Interviewer: The starting design is a nanobody against the PINc domain of human exosome complex exonuclease RRP44.

The target sequence: HYLLPDTNVLLHQIDVLEDPAIRNVIVLQTVLQEVRNRSAPVYKRIRDVTNNQEKHFYTFTNEHHRETYVEQEQGENANDRNDRAIRVAAKWYNEHLKKMSADNQLQVIFITNDRRNKE

The starting nanobody: DVQLVESGGGLVQPGGSLRLSCAASGRTSSIKSMGWFRQAPGKEREFIGAIGLIDNLYYYALSEYGRFTISRDNSKNTLYLQMNSLRPEDTAVYYCAAGDTDDLKDYGSYDYWGQGTLVTVSS

Structure prediction before any mutation:
């Protein structure tokens, strides 16, 4: 399976993902840019982990892929557009993995520290 | 030493919502993970989502649109599963699980299980 963390997990609990036992992580471009805007030290730690070939940390450029790019809709603020972009990209990636696996054993696990829900 | 009791299942129309509850009792201080699984007739048990109780990270099998959401009431040792936009293929027995595991998606890693609650989605 693959892990897909949200922005707040990266910002506040990146140490969980740096654990040597954690592998196969997908970081969406939308999420990475939010981290870069909020914490340069955390952004650097993500880049360092991504360069470690044994960790299998991948960046998916969802903002430059026509099937996952979303336009901001009327009445939608930037945060809501980013949340929607993340959902679209995660769904597309999960379906792509299903198509590449004959037995459907590959799946995406979304990770959040949001206590949701919220309501 | 840990008891899990699910509730909230029942019959619901397509497009409807249900909230399942899992009340944990007994030596709950020994558990570090709680999760939800489901099993439809003739199918394998399927991971829905879980929480790590120490790190408070929520793990979700990617389901369409985040239709299923896990939450927790710390004061009552209760785990919830909110299910929205239900479909006939969501018909299954839903199980709550608990244990001291780092592999939250693997049902074989959990030590304690509830009896399950049946959810039927039909017109």

How does it sit?

Designer: Every structure and binding outcome here is a model's prediction, not a measurement. Numbering runs sequentially along each chain, without an antibody scheme.

The nanobody lays CDR2 and the following framework along a target strand, its Y58, Y60 and L62 pairing backbone to backbone with target T112, F110 and V108. Its L57 and Y59 side chains cover nearby, largely hydrophobic surface.

Interviewer: The first candidate changes the binder's CDR2: D to E at position 55 and N to G at position 56. What happens?

Designer: D55 has a backbone hydrogen bond to target Q13, and N56 grazes target T112 and N113. Predicted affinity is about the same, so the starting design remains the template, the best so far, on which changes are made. E55 keeps the bond and reaches target V16, but nears the negative target D15, which may offset any gain.

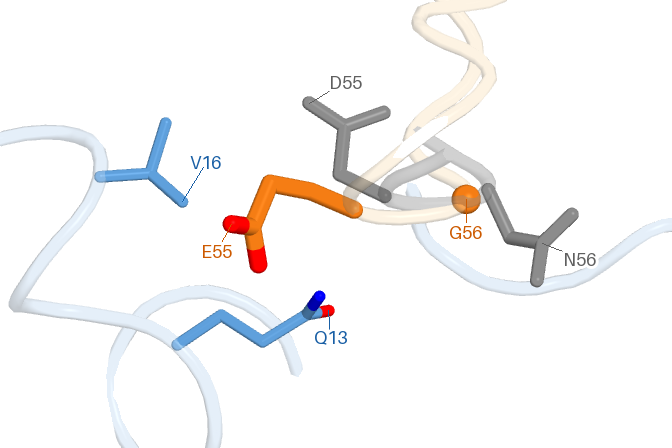
D to E at position 55 and N to G at position 56 beside target Q13 and V16, with old side chains gray, new ones orange and target residues blue. These views use one predicted model apiece and draw its polar contacts as dashes; a bond that most other predictions lack is treated as absent in the text.

Interviewer: What about L to E at position 57 with Y to S at position 58?

Designer: L57 rests against target V9, Q13, V16, I111 and N113, while Y58 pairs with target T112 and lies along N113 to R115. The modelled interaction gets far weaker, and the template stays. No reliable pose emerges. Charge on a hydrophobic patch is a plausible cause, though this pair cannot separate the two effects.

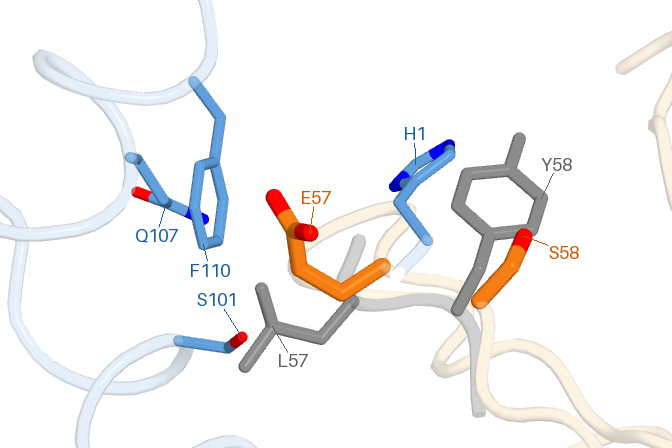
L to E at position 57 and Y to S at position 58, with the old binder overlaid on the new pose near target H1, S101, Q107 and F110.

Interviewer: And Y to F at position 58 alone?

Designer: This removes the hydroxyl from the ring beside target N113, D114 and R115. The change is computed to be neutral and is not kept. F58 retains that packing and the backbone bond to target T112, suggesting the hydroxyl is dispensable.

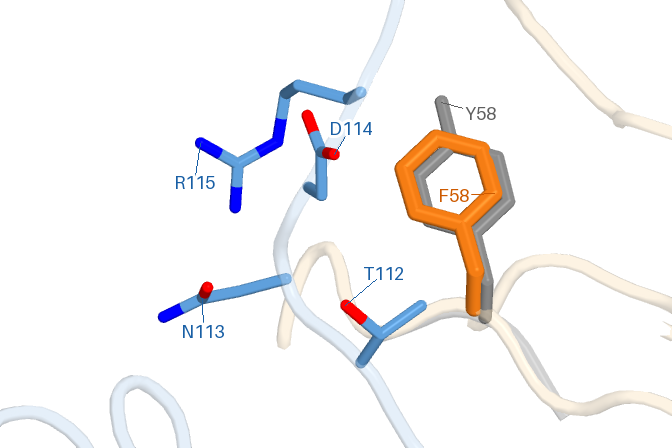
Y to F at position 58, alongside target T112, N113, D114 and R115.

Interviewer: What does D to N at position 102 do?

Designer: D102, in CDR3, has no lasting contact with the target. Predicted affinity is higher, and this becomes the template. N102 makes no lasting contact either, so contacts don't explain the gain. Removing a negative charge may ease longer-range repulsion from acidic target residues such as D19.

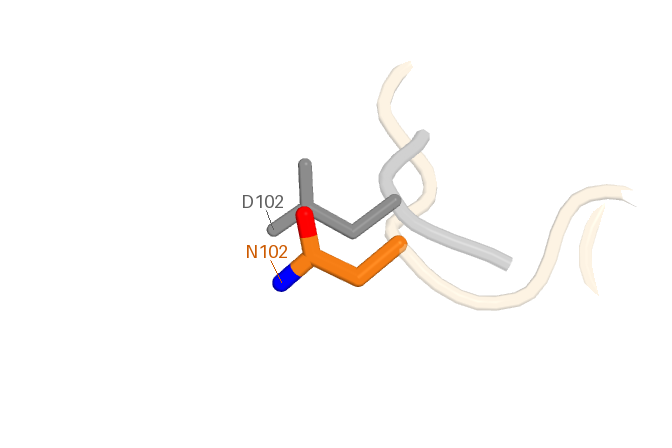
D to N at position 102, with no target residue near enough to draw.

Interviewer: How about D to V at position 55?

Designer: It replaces the aspartate whose backbone bonds to target Q13. The modelled interaction is essentially unchanged, so D55 stays. V55 lies against target Q13 and V16 without that bond, perhaps an even trade.

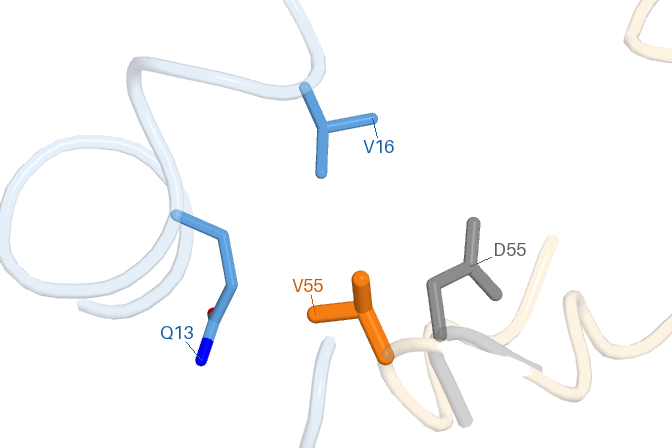
D to V at position 55, beside target Q13 and V16.

Interviewer: And the larger D to L at position 55?

Designer: Starting again from D55 and its bond to target Q13, predicted affinity holds level, and the template is unchanged. L55 only brushes target Q13 and V16. Binder L57 loses some packing while the framework gains contacts, which may compensate.

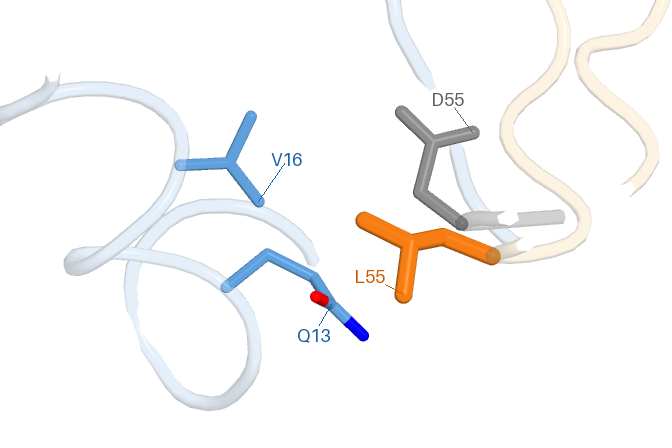
D to L at position 55, with target Q13 and V16.

Interviewer: What of D to H at position 55?

Designer: The same aspartate by target Q13 gives way to a ring. This candidate is predicted to bind slightly more tightly and becomes the template. H55 keeps the backbone bond and touches target V16, as glutamate does, but without a negative charge near target D15. That may account for the small gain.

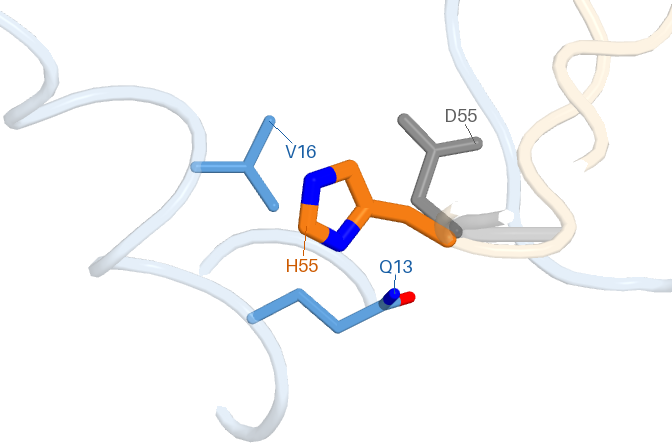
D to H at position 55, next to target Q13 and V16.

Interviewer: Next comes G to L at position 52 with L to P at position 104. How does it fare?

Designer: Neither G52 in CDR2 nor L104 in CDR3 touches the target consistently. The pair is computed to be favorable, and both changes join the template. L52 now meets target V16, while P104 makes no stable contact. Binder N56 and S63 gain hydrogen bonds to target N113 and K98, and binder D103 reaches target I22. Leucine may extend the hydrophobic contact and proline may steady its loop, but neither can be credited alone.

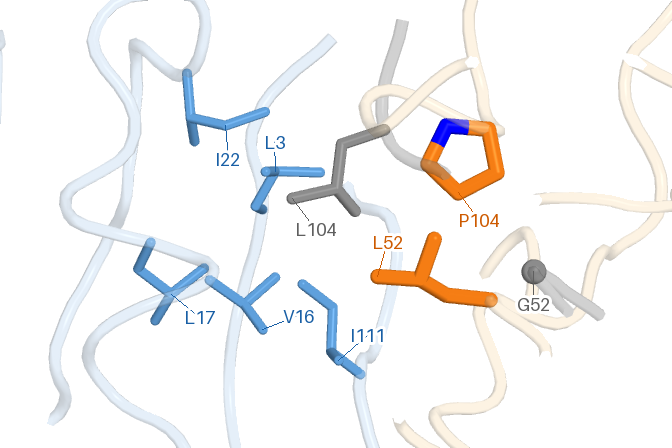
G to L at position 52 and L to P at position 104, among target L3, V16, L17, I22 and I111.

Interviewer: What happens with L to H at position 57?

Designer: In this template L57 nestles among target V9, Q13, V16 and I111. Predicted affinity is far lower, so leucine stays. H57 touches the same residues and even adds a hydrogen bond to target Q13, but binder H55 and N56 lose their previous contacts. A polar ring probably suits this greasy patch poorly and disturbs its neighbours.

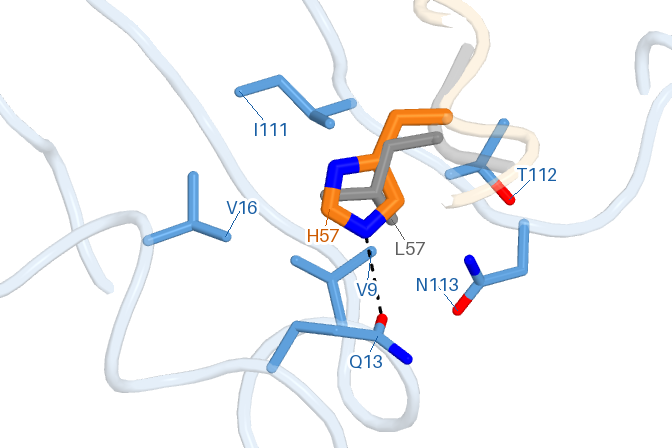
L to H at position 57, with target V9, Q13, V16 and I111 to N113.

Interviewer: And reverting, N to D at position 102?

Designer: N102 now skims target D19 and I22. The modelled interaction gets weaker, and asparagine is retained. D102 finds no consistent partner, and binder D103 loses its contact with target I22. Both directions of this swap fit the idea that negative charge here is repelled.

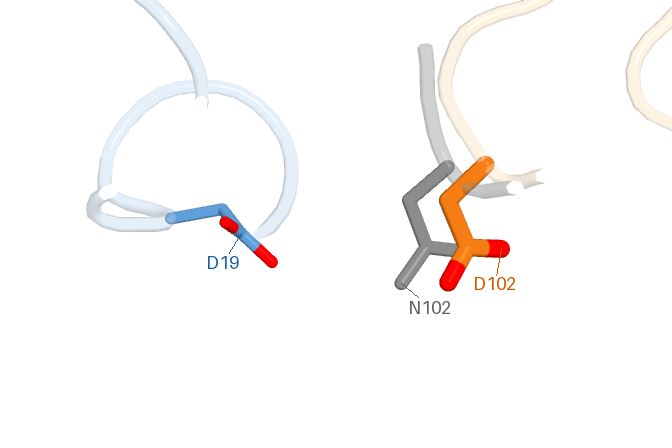
N to D at position 102, near target D19.

Interviewer: What about N to H at position 56 with L to N at position 57?

Designer: N56 has a backbone bond to target N113, and L57 covers target V9, Q13, V16 and I111. The candidate is predicted to bind far more weakly and is dropped. H56 pairs its backbone with target D114. N57 bonds to target Q13 and still touches I111, but leaves V9 and V16. Lost hydrophobic packing is the likely cost, although position 56 may contribute.

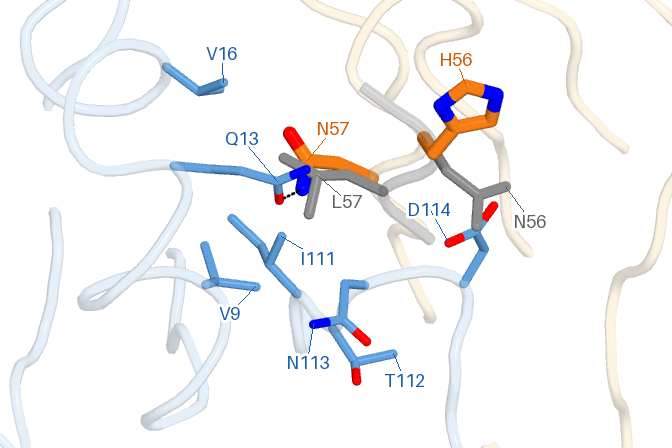
N to H at position 56 and L to N at position 57, with target V9, Q13, V16 and I111 to D114.

Interviewer: How does Y to N at position 59 turn out?

Designer: Y59, in CDR2, spans target L3, I109 and I111. The change is computed to be strongly unfavorable, so tyrosine remains. The binder has no dependable placement from which to read contacts. Presumably a small polar amide cannot replace a broad ring over these hydrophobic strand residues.

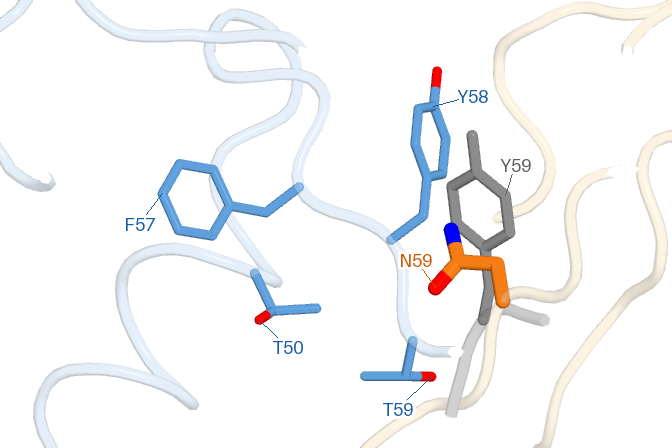
Y to N at position 59, with the old binder overlaid on the new pose near the target's T50, F57, Y58 and T59.

Interviewer: And H to N at position 55?

Designer: H55 has its backbone bond to target Q13 and leans on target V16. Predicted affinity barely moves, and histidine stays. N55 keeps the bond and adds another to target Q13, possibly making up for the lost packing.

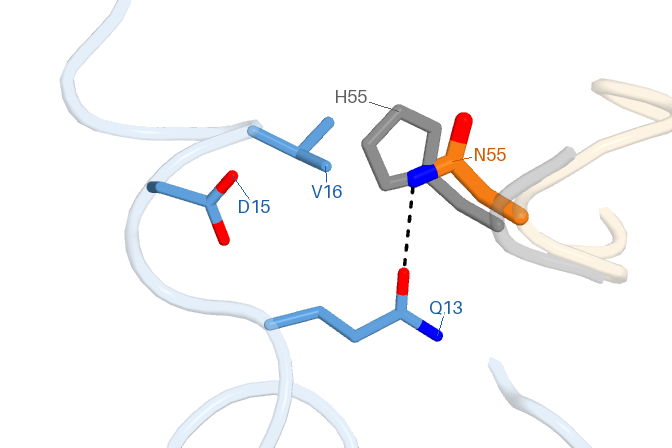
H to N at position 55, beside target Q13, D15 and V16.

Interviewer: What does Y to Q at position 58 do?

Designer: Y58 pairs with the backbone of target T112 and rests on target R115. The modelled interaction is about as strong, leaving the template in place. Q58 preserves the pairing, touches target T112 and bonds to target N117. The backbone seems to matter more here than the ring.

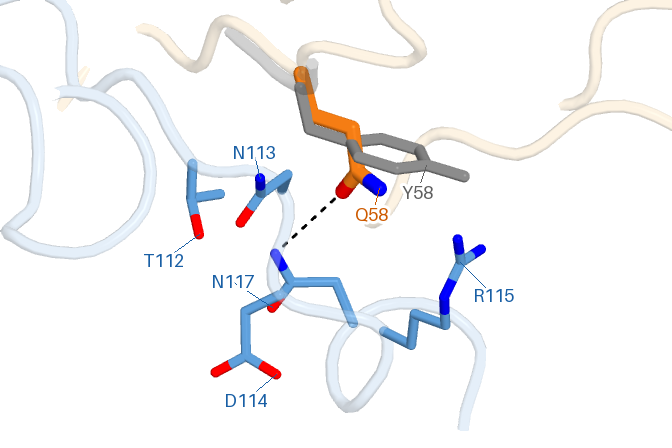
Y to Q at position 58, with target T112 to R115 and N117.

Interviewer: And Y to K at position 58?

Designer: Here a positive charge replaces the ring by target T112 and R115. The computed effect is negligible, and tyrosine is kept. K58 holds the same pairing and bonds to the backbone of target R115, again suggesting a tolerant position.

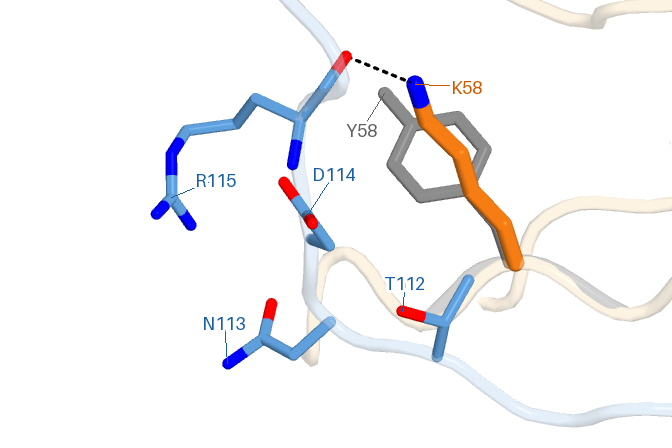
Y to K at position 58, alongside target T112 to R115.

Interviewer: What about N to G at position 56 by itself?

Designer: N56 contributes its backbone bond to target N113. The candidate is predicted to bind about as tightly, so the template stands. G56 only grazes target T112 and N113, while the framework gains contacts with target N117. The asparagine appears inessential.

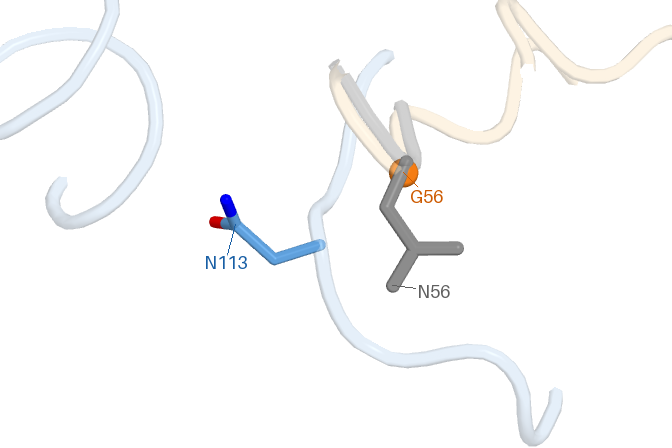
N to G at position 56, next to target N113.

Interviewer: Which design is best overall?

Designer: The template carrying L52, H55, N102 and P104. Its predicted affinity is far higher than the starting design's, with moderate confidence in the interface.

Its sequence: DVQLVESGGGLVQPGGSLRLSCAASGRTSSIKSMGWFRQAPGKEREFIGAILLIHNLYYYALSEYGRFTISRDNSKNTLYLQMNSLRPEDTAVYYCAAGDTNDPKDYGSYDYWGQGTLVTVSS

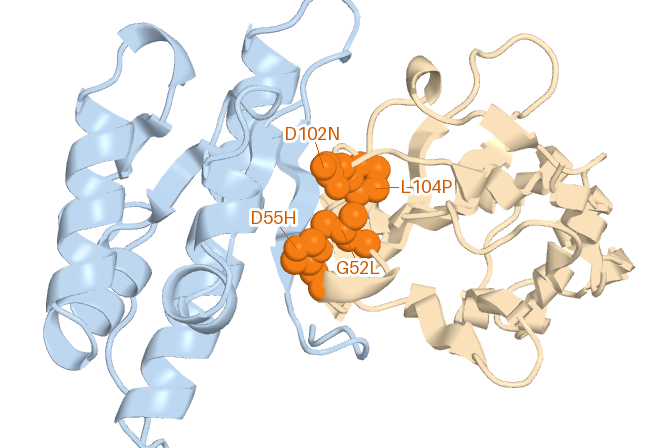
The whole final complex, with the target pale blue, the binder pale orange and side chains that differ from the start as orange spheres.

Interviewer: So what does this target want from a binder?

Designer: The predictions favor backbone pairing through binder positions 58, 60 and 62, flanked by hydrophobic side chains: leucine at 57 against target V9, V16 and I111, and a large ring such as tyrosine at 59 over target L3, I109 and I111. They also favor L52 together with P104, neutral asparagine at 102 and, slightly, histidine at 55. Binder positions 55, 56 and 58 tolerate variety. What they disfavor is aspartate at 102, a small polar residue at 59, and polar side chains at 57, even ones that add hydrogen bonds.